The target is a GAF domain-containing protein from Actinomycetes, possibly just one domain of it.

Target sequence: MTSSSEDSGAVEALLRTLIARGFRFLHPRDASGELLAVVGVRAHHNVVDVVWLHGEDAAHAVRMPADEANVLDPHTVLWRTRGAAHGVLDDLVSLDDHVPGVTAHQVGAATGCWVPVRPGRSRWLAATA

Starting minibinder sequence: GLSKVVKKYIEEGGNSLNGYSISEKIEILEYFISESDKYLERLRKEKEKDEILIKRVEFIKKIFEILLKIYKEIRQ

All structures here are predicted, and the binding outcomes were computed from them rather than measured.

K62E yielded a binder predicted to grip the target about as firmly as the starting design, which remained the reference. On the binder's helix 3, lysine had only grazed target S8. Glutamate hydrogen-bonded to it, with no evident benefit.

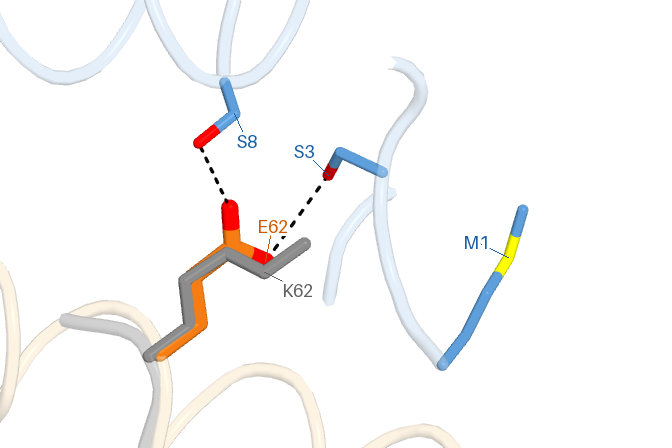
K62E, with the old side chain in gray, the new one in orange and target M1, S3 and S8 in blue. The close-ups each come from a single predicted structure, whose polar contacts are dashed; the text goes by what most predictions agree on, which may be fewer bonds.

With N15V, the modelled complex seemed just as tightly bound. In this binder loop, valine lost asparagine's hydrogen bond to the backbone of target V117 but still rested against that residue. It also kept the backbone-to-backbone bond with target H27, which needs no polar side chain.

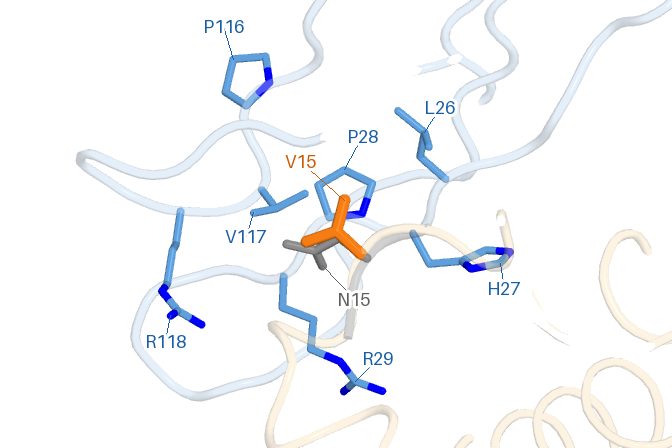
N15V beside target H27, P28 and V117.

The Y39R variant improved predicted binding and became the reference. Tyrosine on helix 2 had simply leaned against target E34. Arginine kept that contact and added a salt bridge to E34 and a hydrogen bond to the backbone of target L35, while binder L17 gained contact with target H27. A long, positive side chain plausibly suits this acidic spot, though shedding the tyrosine may have mattered as much.

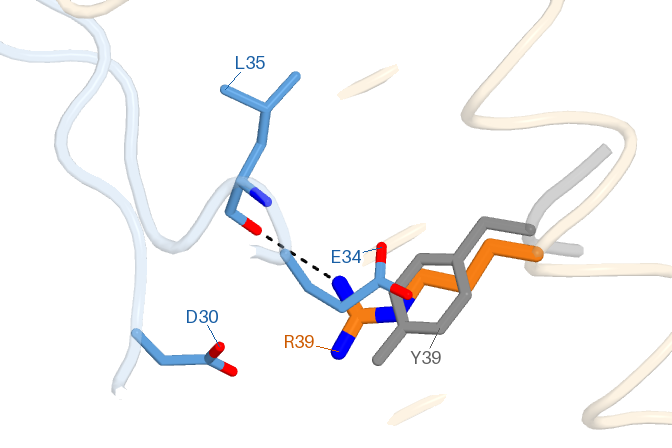
Y39R with target D30, E34 and L35.

N15L, made on top of Y39R, gave a binder expected to hold on as firmly as the reference. Leucine lay against target L26, P28 and V117 and kept the backbone bond to H27. Nearby, binder N18 gained contacts with target R24, but binder G14, L17 and N18 each lost a hydrogen bond, possibly offsetting the extra packing.

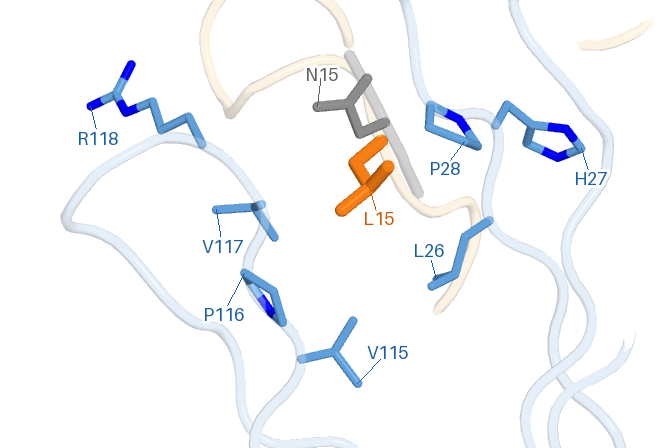
N15L among target L26, H27, P28 and V117.

With R56N, the predicted complex looked about as tight as before. Arginine on helix 3 had only brushed target H54, G55 and A58. The shorter asparagine settled against G55, while binder F59 lost contact with target L53 and H54.

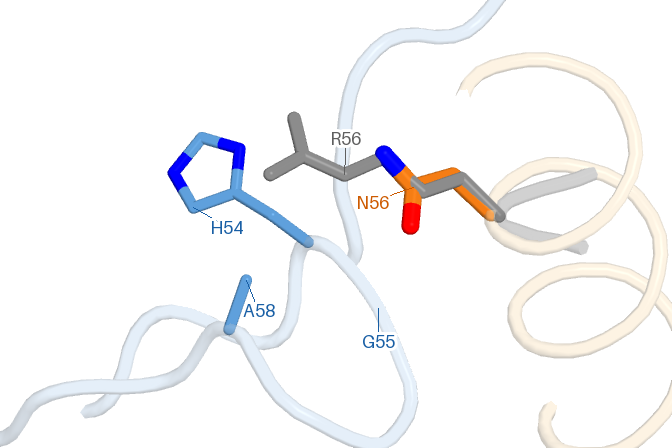
R56N near target H54, G55 and A58.

The N15Y swap did essentially nothing to computed binding. Tyrosine gave up the hydrogen bond to target V117, spread over P28, P116 and V117, and retained the backbone pairing with target H27. Even an aromatic ring fitted here without an advantage.

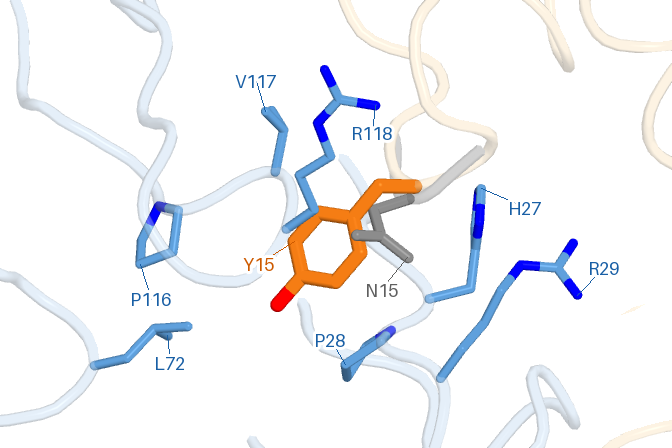
N15Y alongside target H27, P28, P116 and V117.

G14R produced a binder whose predicted grip matched the reference. The loop glycine's backbone bond to target R29 disappeared, and arginine brought a positive charge close to target R123, which lost its salt bridge with binder E12. These changes look unfavorable, so the contacts don't explain the tie.

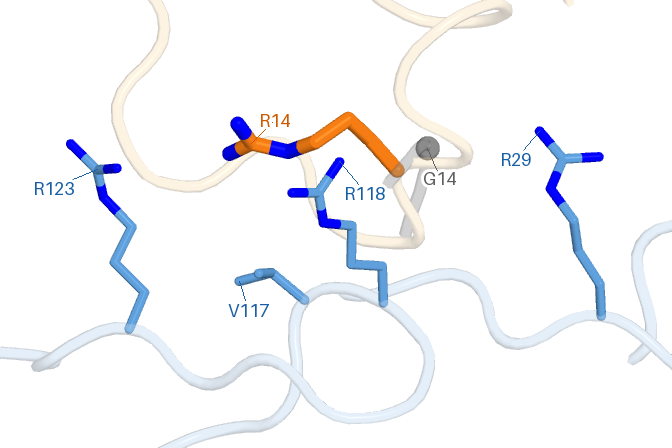
G14R with target R29, R118 and R123.

With E48N, the complex seemed no tighter or looser in the model. Neither residue made a lasting target contact from this binder loop, which is probably why removing the charge mattered little.

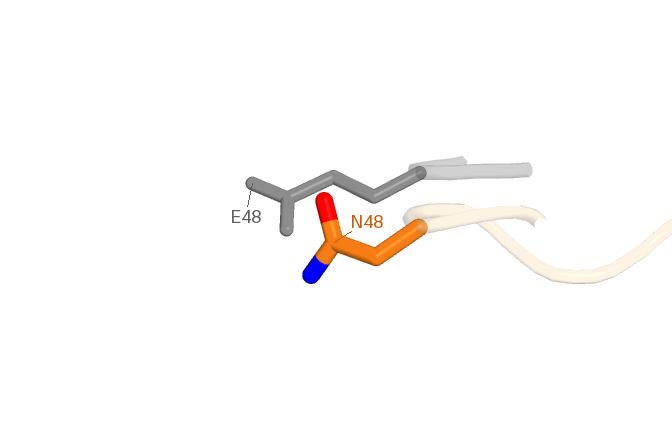
E48N, with no target residue close enough to draw.

The F59L variant reduced predicted binding, so phenylalanine stayed. From helix 3, its ring had covered target L53, H54, G55, E56 and A85, whereas leucine reached only H54 and G55. Binder R42 also lost its salt bridge to target E34, and binder R39 lost some of its contacts. New contacts elsewhere, including a bridge from binder K62 to target E56, did not make up the difference. The broad ring likely fills this patch better than a smaller, branched side chain.

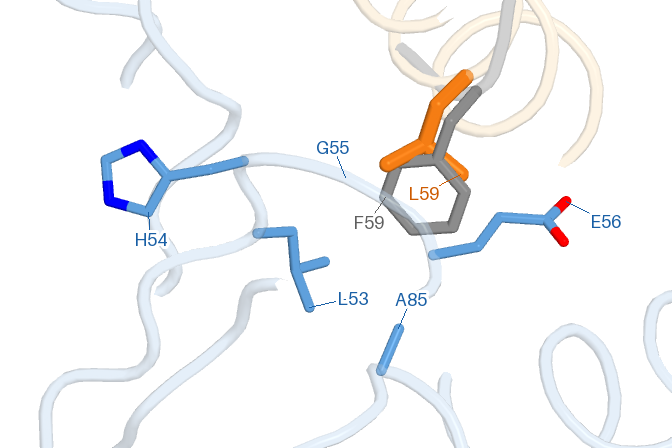
F59L against target L53, H54, G55, E56 and A85.

E12D on the binder's helix 1 left the expected grip about the same. Glutamate had formed a salt bridge with target R123, while the shorter aspartate made a backbone hydrogen bond to it instead. That particular bridge appeared dispensable.

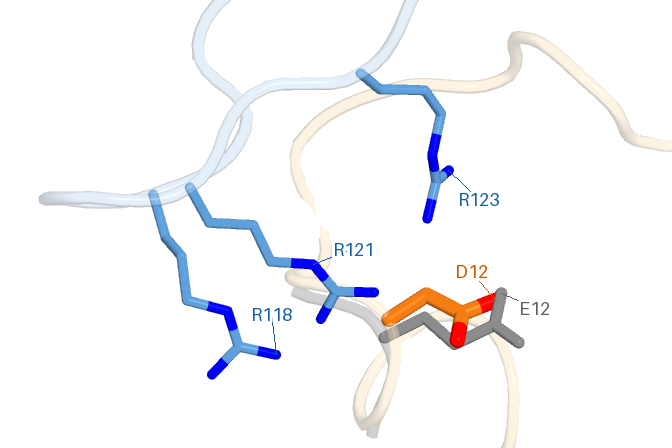
Binder E12D near target R118, R121 and R123.

With E73S, the modelled complex seemed as tightly bound as the reference. A salt bridge from helix 3 to target R16 became a hydrogen bond. Binder I66 gained contact with target V11, and binder K69 no longer sat near the like-charged R16, either of which may have compensated.

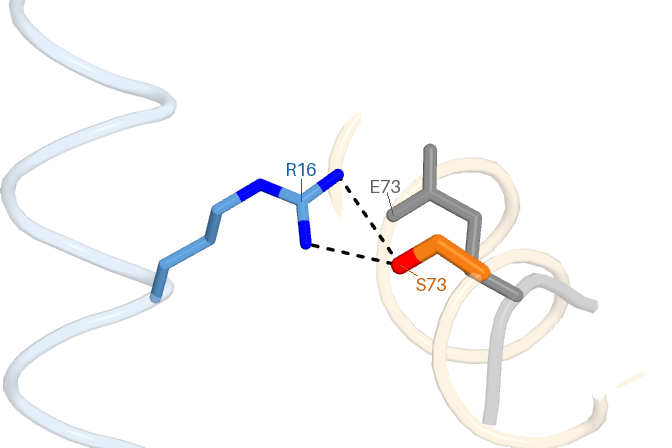
E73S beside target R16.

The R39P swap had essentially no effect on predicted binding, and arginine was retained. Proline lost all of arginine's contacts with target E34 and L35, although binder L53 now touched E34 and binder R56 bridged to target D30. Those gains may have covered the loss, or the earlier improvement may have come mainly from removing tyrosine. Either way, a salt bridge from position 39 did not look essential.

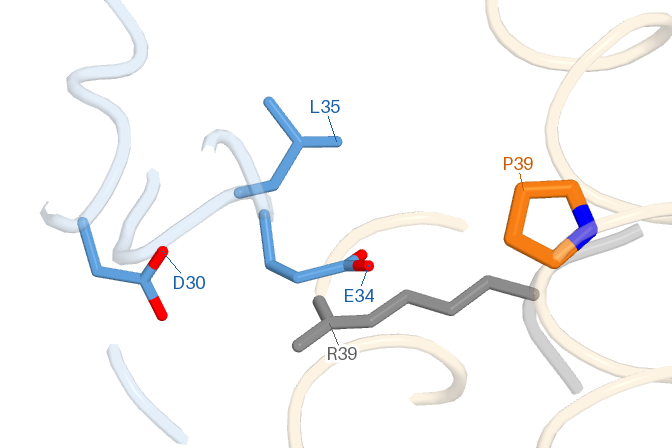
R39P with target D30, E34 and L35.

N18I yielded a binder predicted to grip more firmly, and it joined Y39R in the new reference. The loop asparagine had hydrogen-bonded with target R123 and W124 and touched L125. Isoleucine instead nestled against target R24, V115 and R123, where a valine and the carbon stems of two arginines plausibly welcome a nonpolar group. Binder N15 also gained a backbone pairing with target V117 as binder S16 took over the packing there, so a reseated loop may have contributed.

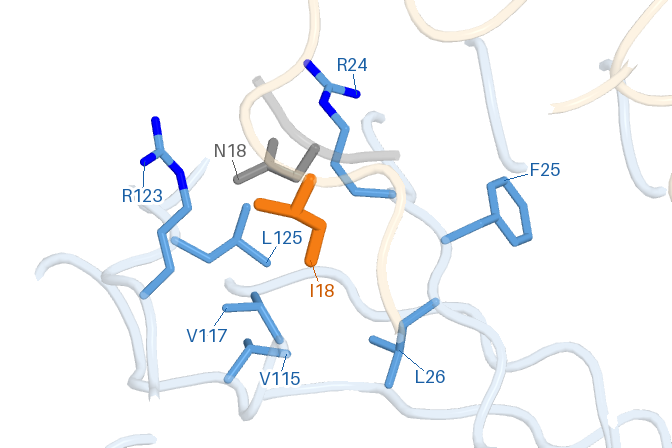
N18I among target R24, V115, R123 and L125.

With N15D, the computed complex seemed just as tight as this new reference. Aspartate kept the backbone bond to target H27 and formed a salt bridge with R118, but lacked asparagine's hydrogen bonds to target V117 and R29. The exchange looked roughly even.

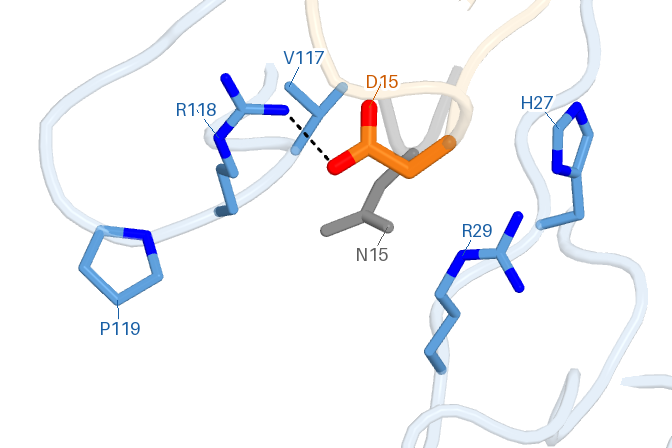
N15D near target H27, R29, V117 and R118.

The I22T variant left predicted binding essentially unchanged. This helix 2 position had no persistent contact with the target as either isoleucine or the more polar threonine.

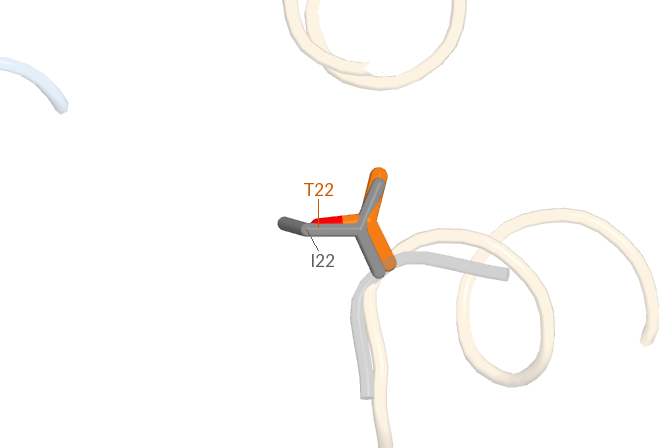
I22T, with no target residue near enough to show.

R56Y gave a binder modelled to hold the target about as firmly as the reference. Where arginine had made only glancing contact, tyrosine packed against target L36 and H54 and hydrogen-bonded to the backbone of L35 and L36. However, binder R39 lost its own bond to L35 and binder R42 lost its bridge to target E34, perhaps cancelling the gain.

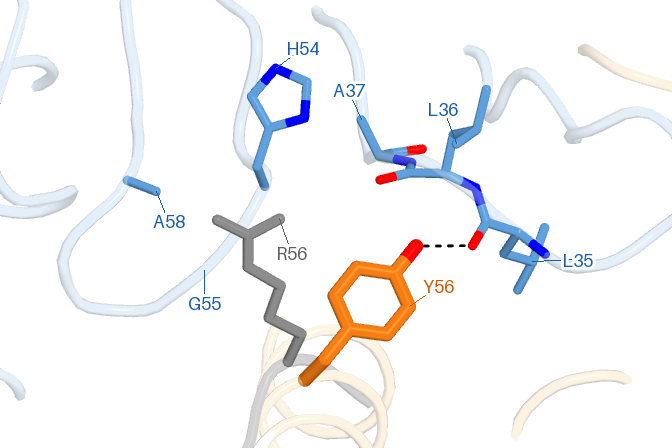
R56Y beside target L35, L36 and H54.

With I63L, the predicted complex again seemed equally tight, and the reference stood. Isoleucine on helix 3 had touched target L15, V38 and L53. Leucine kept the last two, while binder F59 lost contact with target L53 and H54. A similarly sized hydrophobic residue apparently sufficed.

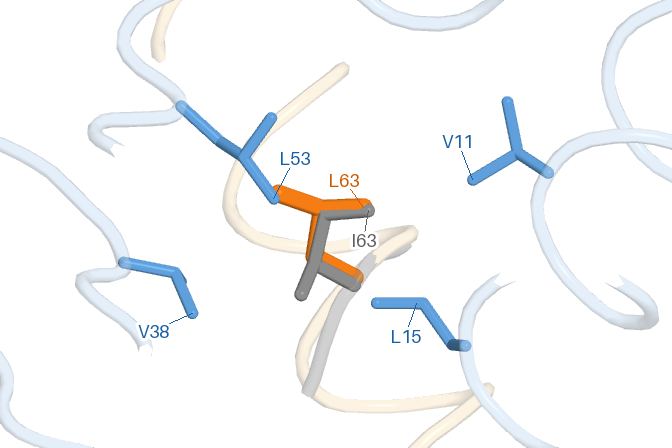
I63L with target V11, L15, V38 and L53.

The best design overall carried Y39R and N18I. It was predicted to bind far better than the start, with a confidently modelled interface.

Final sequence: GLSKVVKKYIEEGGNSLIGYSISEKIEILEYFISESDKRLERLRKEKEKDEILIKRVEFIKKIFEILLKIYKEIRQ

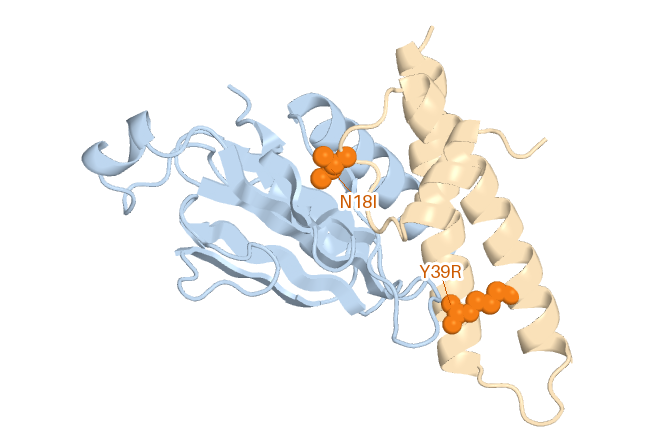
The final complex, with the target in pale blue, the binder in pale orange and the Y39R and N18I side chains as orange spheres.

For this target, the predictions favor a hydrophobic face on binder helix 3, with a broad ring at position 59 over target L53 to E56 and A85. Isoleucine or leucine serves at 63. Binder I60, F64, I66, L67 and I70 extend that face across target L15, I19, F25, L35, L36 and V38, though they were never varied.

They also favor a binder loop that pairs its backbone with target F25, H27 and V117, with nonpolar isoleucine preferred over asparagine at 18. Position 15 accepts very different side chains, all of which kept the backbone bond to H27. On helix 2, arginine at 39 complements target E34, although proline did about as well.

The choices to avoid, by these predictions, are leucine at 59 and a return to tyrosine at 39 or asparagine at 18. An extra hydrogen bond or salt bridge is a poor guide on its own, since such gains often came with losses elsewhere and left computed binding where it was.